# Single-residue swaps in a minibinder against a Streptomyces helix-turn-helix protein

The target is a helix-turn-helix domain-containing protein from Streptomyces.

Target sequence: MRRLPKGEERASLAADFARLYEDEQLSIRAIQARTGYSYTGIRTLLIEARVTFREPARSETTLALADDCARLYRRDLSIRAVAAEVGYGYRYTRDLIVLGGAVLRDGDGRSRTAAVEASR

Starting binder sequence: SEEDFSEEELESIMPYAFDELIERLEAAGITVTLEFLEDKADELDEILEEIFEEFMERMAAAAQ

Predicted complex (target, then binder):
Amino acid sequence: MRRLPKGEERASLAADFARLYEDEQLSIRAIQARTGYSYTGIRTLLIEARVTFREPARSETTLALADDCARLYRRDLSIRAVAAEVGYGYRYTRDLIVLGGAVLRDGDGRSRTAAVEASR
Amino acid sequence: SEEDFSEEELESIMPYAFDELIERLEAAGITVTLEFLEDKADELDEILEEIFEEFMERMAAAAQ
Repeated sequence: MRRLPKGEERASLAADFARLYEDEQLSIRAIQARTGYSYTGIRTLLIEARVTFREPARSETTLALADDCARLYRRDLSIRAVAAEVGYGYRYTRDLIVLGGAVLRDGDGRSRTAAVEASR
Repeated sequence: SEEDFSEEELESIMPYAFDELIERLEAAGITVTLEFLEDKADELDEILEEIFEEFMERMAAAAQ
């Protein structure tokens, strides 16, 4: 796996990744396959280049999963129990529960974006 | 029912697989910084790919 460079070489690589992402419309996974850099490395440099990430698509399959997650949650399962049942991560499952129309119970909706904001 | 996942669907799942990776590291007591992510990128990418494959397998099963 290729380690990220420093200084001017890093800035040049970040610009190359930004061009691949924005101009060629490659996904981060496609950039990884083409360049041999890690997902985390590419994502880091795209952030440094101030790229605006594209919004994820929402498919009929995703909406059906959201309905399933909401139904499980309404049966008084915790978010983690729903995640274990459906096989996804905690954050995706929580977002799917909300997308499916369920209202998160007290304590399940951590302060909105607090962790992400703290990392800024 | 869809036979294949679109590139947009695959791209939408990766950020959540990455979030799950972060959650697992934090649960193990690791303070996740950008420097840590860069330093361990190879190992983390292997774990990330495993999580992504798990998510894709579950999504494919649900589509049946």

Every structure and outcome below comes from computational prediction, and none from a binding experiment.

## 1. R58E

For the R58E variant, we'd expect binding to be on par with that of the baseline, the best design so far, which here is the starting binder. In binder helix 2, glutamate rests against target G87 and Y88 just as arginine does. The charge reverses without altering that contact, which suggests that it depends on the side chain's carbon stem more than its tip.

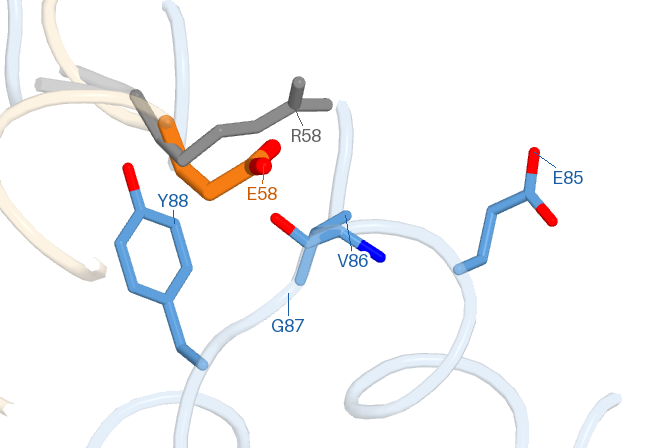
R58E beside target E85, V86, G87 and Y88, with the old side chain in gray, the new one in orange and target residues in blue. Throughout, dashed lines are the polar contacts of just the one model drawn; a bond that most other predictions lack is treated as absent in the text.

## 2. E8D

Swapping in E8D is predicted to leave an equally good binder of the target. E8, in binder helix 1, lies against A57 in a target loop, while the shorter aspartate only grazes it. That contact appears to contribute little.

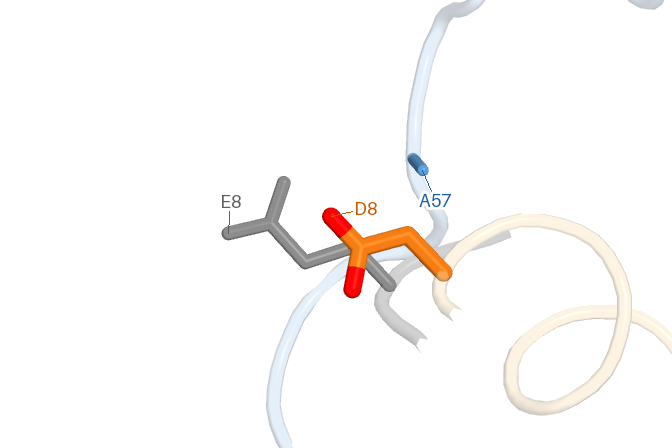
E8D near target A57.

## 3. S12A

Computed against the baseline, S12A is flat for binding. Serine and alanine at this helix 1 position both sit against target P56. A proline ring offers a nonpolar surface, so the serine hydroxyl is probably unnecessary.

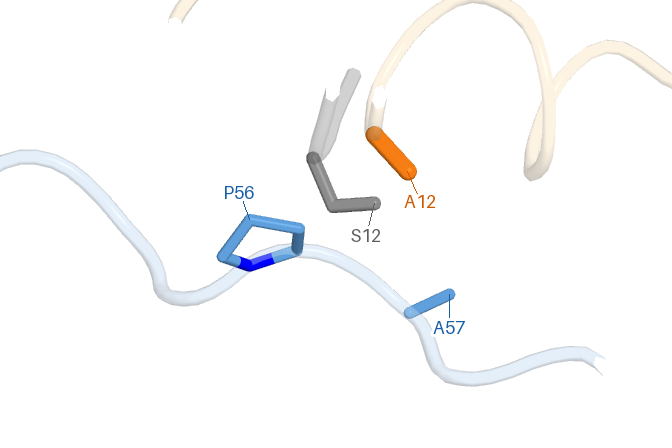
S12A with target P56 and A57.

## 4. A41S

With A41S, we'd expect binding to match the baseline's. In binder helix 2, alanine skims target S38, whereas serine settles against target T40. Binder S12 also gains a hydrogen bond to the backbone of target A57, but these additions bring no predicted benefit.

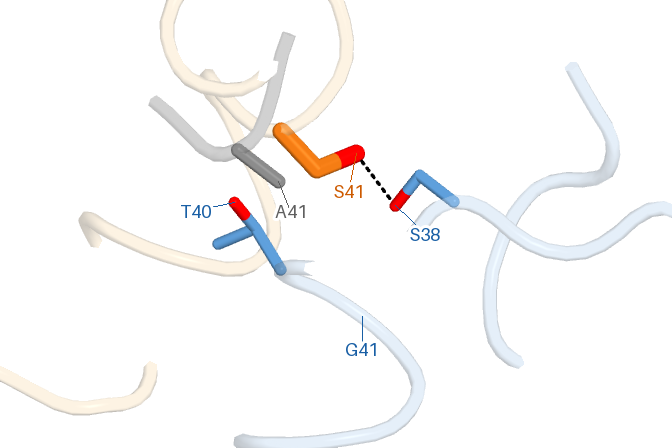
A41S with target S38, T40 and G41.

## 5. Y16R

Swapping in Y16R should, by prediction, leave binding about as strong as before. Y16, in binder helix 1, lies against target R91, Y92 and D95 and hydrogen-bonds to D95. Arginine keeps the Y92 contact and forms a salt bridge with D95, but it loses R91 and comes near the like charge of target R120. The gains and losses may cancel.

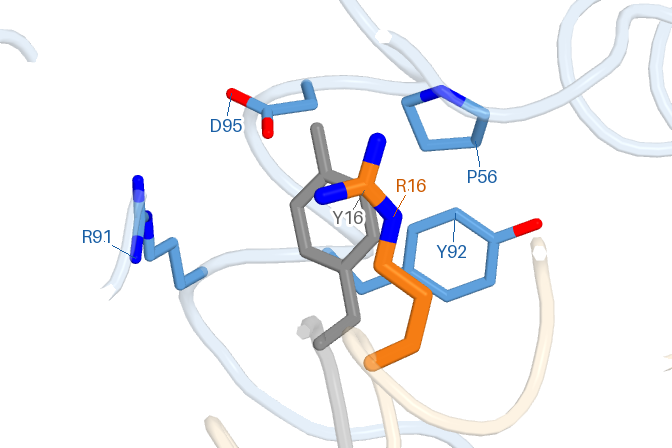
Y16R among target P56, R91, Y92 and D95.

## 6. E8V

The computed outcome for E8V is neutral relative to the baseline. Valine, like aspartate in step 2, retains only a trace of the glutamate's contact with target A57. Neither length nor negative charge seems necessary at binder position 8.

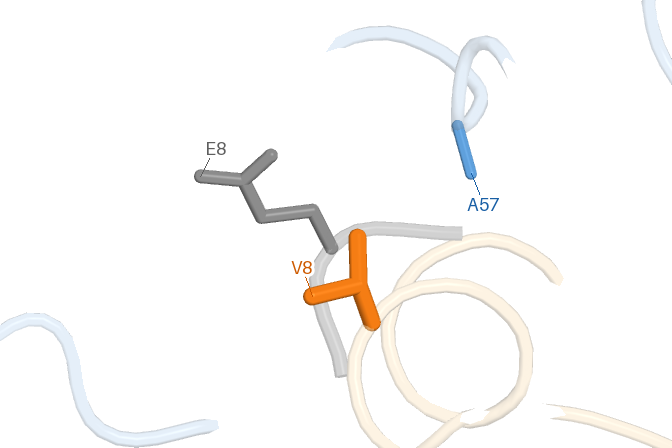
E8V near target A57.

## 7. E7D

For the E7D variant, expected binding is level with the baseline's. Neither acid at this helix 1 position engages the target consistently, so shortening the side chain gives up no interaction. A salt bridge appears elsewhere, between binder E38 and target K6, without changing the outcome.

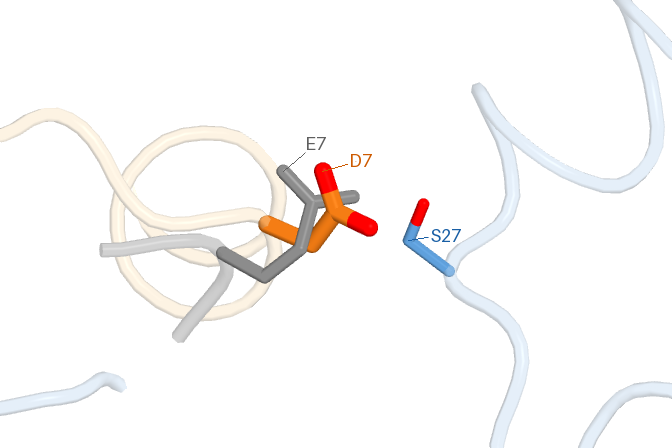
E7D near target S27.

## 8. E9A

Introducing E9A is predicted to make the binder neither stronger nor weaker. E9, in helix 1, touches and hydrogen-bonds to target S59, and alanine makes no lasting contact. Binder E7 meanwhile gains a hydrogen bond to target S27. The S59 bond is therefore either minor or readily offset.

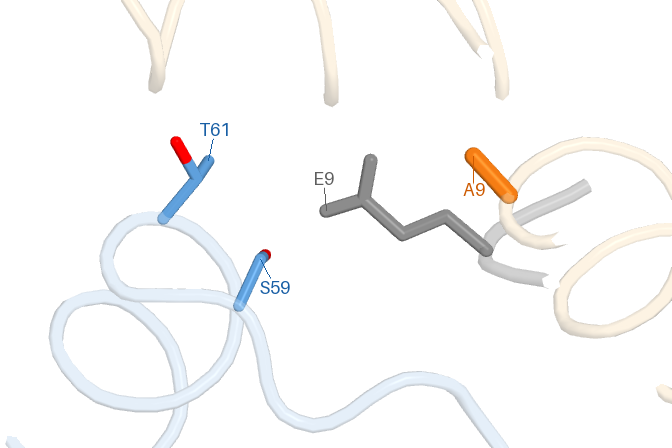
E9A with target S59 and T61.

## 9. D19I

Computed D19I shows no real change in binding from the baseline. Aspartate at this helix 1 position only brushes target R91, while isoleucine lies against it. A nonpolar side chain can suit an arginine's carbon stem, but the closer fit gives no predicted advantage here.

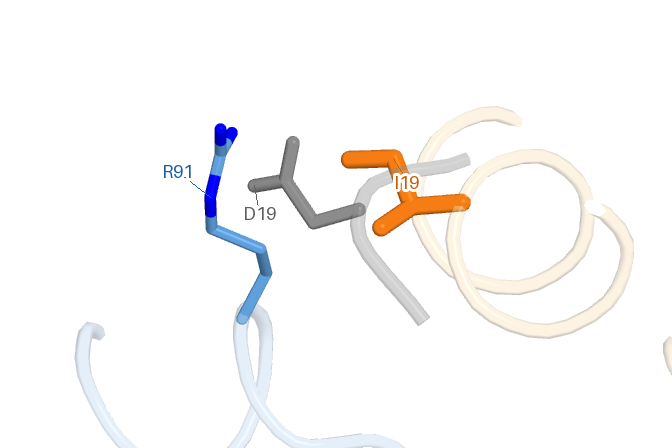
D19I beside target R91.

## 10. F55V

For the F55V variant, we'd expect binding to be weaker than the baseline's. F55, in binder helix 2, rests against Y88 in a target loop. With valine, the prediction yields no reliable placement of the binder, so there are no new contacts to compare. Valine is shorter, has no ring and is less suited to a helix, so lost aromatic packing or a less stable helix could be responsible. The binder keeps F55.

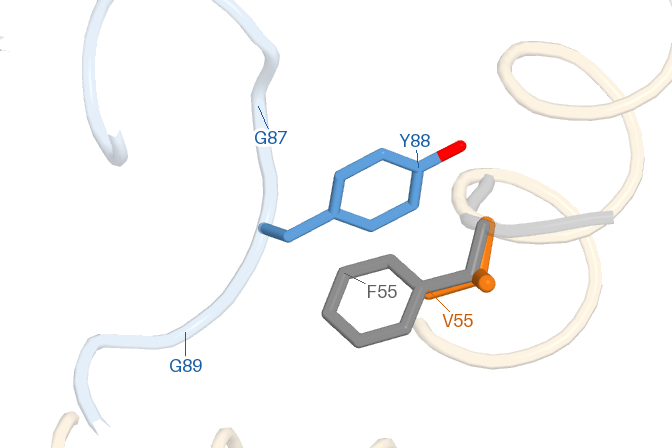
F55V with target G87, Y88 and G89.

## 11. F52M

Swapping in F52M leaves an equally good binder in the prediction. F52, about a helical turn before F55, lies against target R29, and methionine does not maintain that contact. An aromatic ring can pair well with arginine, but this pairing appears dispensable.

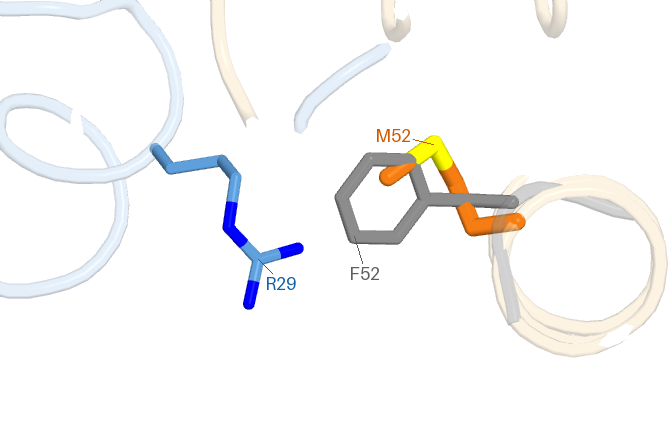
F52M near target R29.

## 12. F52Y

Against the baseline, F52Y also computes as flat for binding. Tyrosine preserves the ring but meets target R29 only lightly, and its hydroxyl gains no hydrogen bond to the target. As with methionine, loosening the R29 contact has no evident cost.

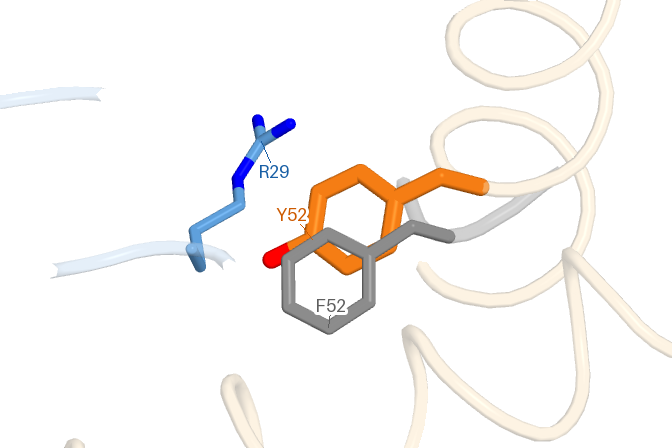
F52Y near target R29.

## 13. S12T

With S12T, we'd expect binding comparable to the baseline's. Threonine sits against target P56, as serine and alanine do. Binder position 12 seems to accept a small side chain with or without a hydroxyl or a branch.

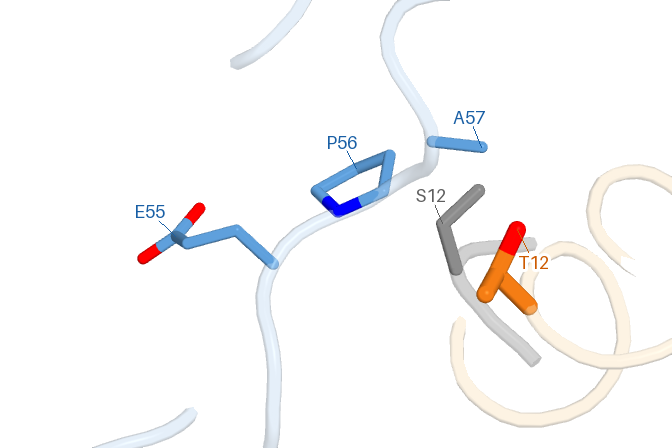
S12T with target E55, P56 and A57.

## 14. M59L

Swapping in M59L is expected to leave binding strength essentially unchanged. Near the end of binder helix 2, both methionine and leucine contact target T61 and hydrogen-bond through their backbone to target Y88. The side chains are similarly nonpolar, and the backbone bond needs neither in particular, which probably explains the tolerance.

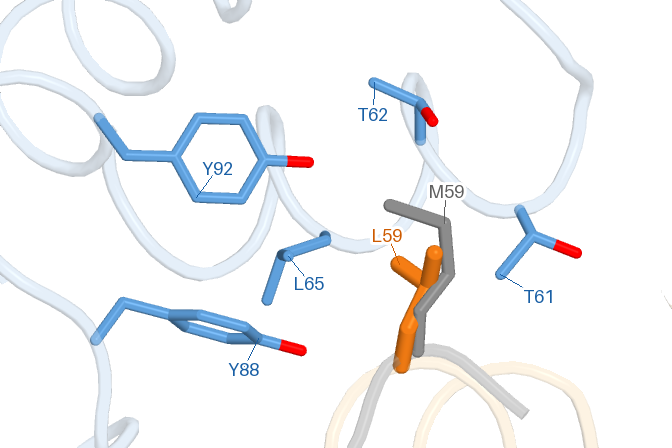
M59L among target T61, T62, L65, Y88 and Y92.

## 15. Y16M

The computed effect of Y16M on binding is neutral. Methionine gives up the tyrosine's contacts with target R91 and D95, including the hydrogen bond, and lies against target Y88 and Y92. Binder E9 also leaves target S59. Tyrosine, arginine and methionine at position 16 all reach Y92, so that packing may matter more than a polar link to D95.

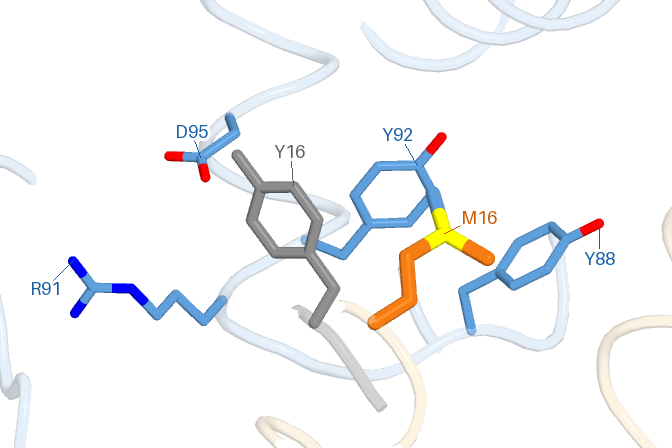
Y16M among target Y88, R91, Y92 and D95.

## 16. E20V

For the E20V variant, we'd expect binding to be much stronger than the baseline's. In binder helix 1, glutamate only skims target G89 and Y90, and valine is just as lightly engaged with Y88 and G89. These direct contacts do not explain the size of the gain.

The binder does move on the target. Near its N-terminus, D4 gains a hydrogen bond to target T61, and F5 settles against target S59 and T61. The salt bridge from binder E11 to target R54 is lost, as are the contacts of binder F18 with target Y39 and binder F52 with target R29. One possibility is that an unpaired charge beside this uncharged target patch is costly, and that removing it permits a better fit. E20V is carried forward as the new baseline.

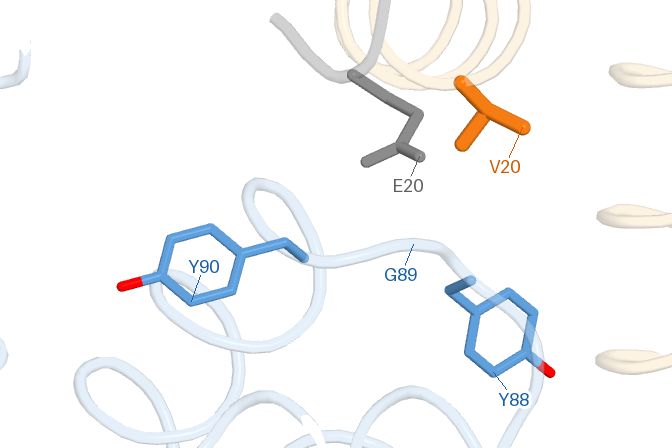
E20V with target Y88, G89 and Y90.

## 17. S6P

Swapping S6P into the E20V baseline is predicted to leave a much weaker binder of the target. S6, in the binder loop just before helix 1, grazes target P56, while proline makes no consistent contact. The wider changes may matter more: binder D4 loses its hydrogen bond to target T61, binder F5 leaves target S59, and binder E9 leaves target P56. New contacts from binder R58 to target Y88 and binder A63 to target T61 do not compensate.

Serine often caps the start of a helix, whereas proline lacks the hydroxyl to do so and restricts the backbone. The swap may therefore misdirect the N-terminal segment. S6 is retained.

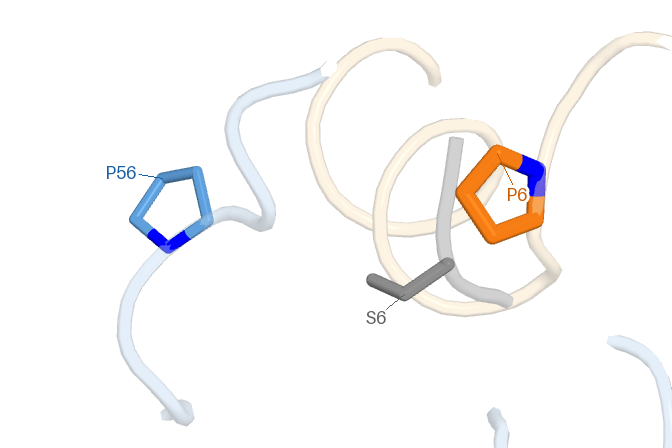
S6P near target P56.

## 18. P15N

Computed against the E20V baseline, P15N is strongly positive for binding. P15, within binder helix 1, rests against target R43. Asparagine instead hydrogen-bonds to both R43 and target Y39. Its amide can donate and accept hydrogen bonds, which suits these polar partners, and replacing proline also restores a backbone NH to the helix. Either effect could contribute.

The binder repositions again. Binder E2 forms a salt bridge with target R29, binder E11 regains its bridge with target R54, and binder Y16 reaches target P56. The contacts that binder D4 and F5 gain in step 16 disappear, so strong predicted binding does not seem to require them. P15N is carried forward.

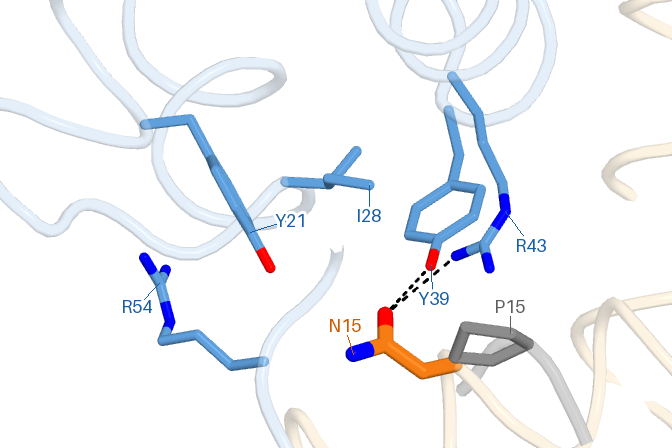
P15N among target Y21, I28, Y39, R43 and R54.

## The final design

The best design overall is P15N/E20V, which has a confidently modelled interface and is predicted to bind much more strongly than the starting binder.

Final binder sequence: SEEDFSEEELESIMNYAFDVLIERLEAAGITVTLEFLEDKADELDEILEEIFEEFMERMAAAAQ

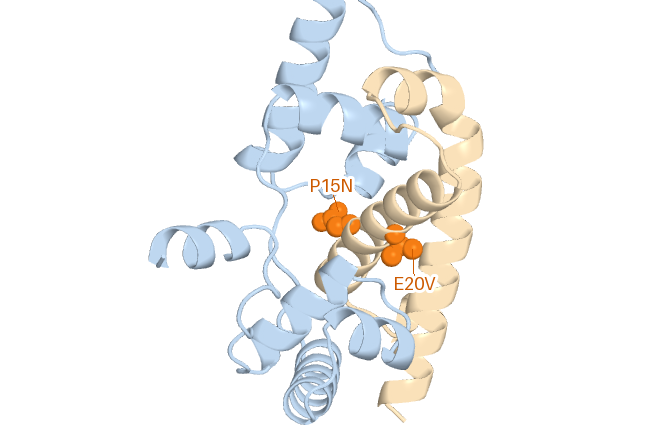
The final complex, with the target in pale blue, the binder in pale orange and the P15N and E20V side chains as orange spheres.

## What the target favors

The predictions favor two features in binder helix 1. Position 15 benefits from asparagine, a neutral polar residue that hydrogen-bonds to target Y39 and R43, although it is tested only alongside V20. Position 20, near target Y88 and G89, does better with nonpolar valine than with glutamate. They also favor keeping an aromatic F55 against target Y88 and a serine at position 6. Each of these preferences rests on a single comparison.

Much of the remaining modelled interface centres on target Y39 and T40, which are covered by nonpolar binder residues M14, F18, L37 and L48 and hydrogen-bonded by binder D45. Binder L34 lies against target T44, I47 and E48. Acidic binder residues meet the target's positive charges, with E2 at R29, E11 at R54, and E38 at K6 and R10. None of these binder positions is varied, so their importance is inferred from structure alone.

On the starting design, binder position 16 accepts several large side chains that reach target Y92, position 12 accepts small ones, and position 59 accepts either methionine or leucine. The swaps tried at binder positions 7, 8, 9, 19, 41, 52 and 58 make little predicted difference. The changes to avoid, according to the predictions, are proline at binder position 6, valine at 55, and a return to proline at 15 or glutamate at 20.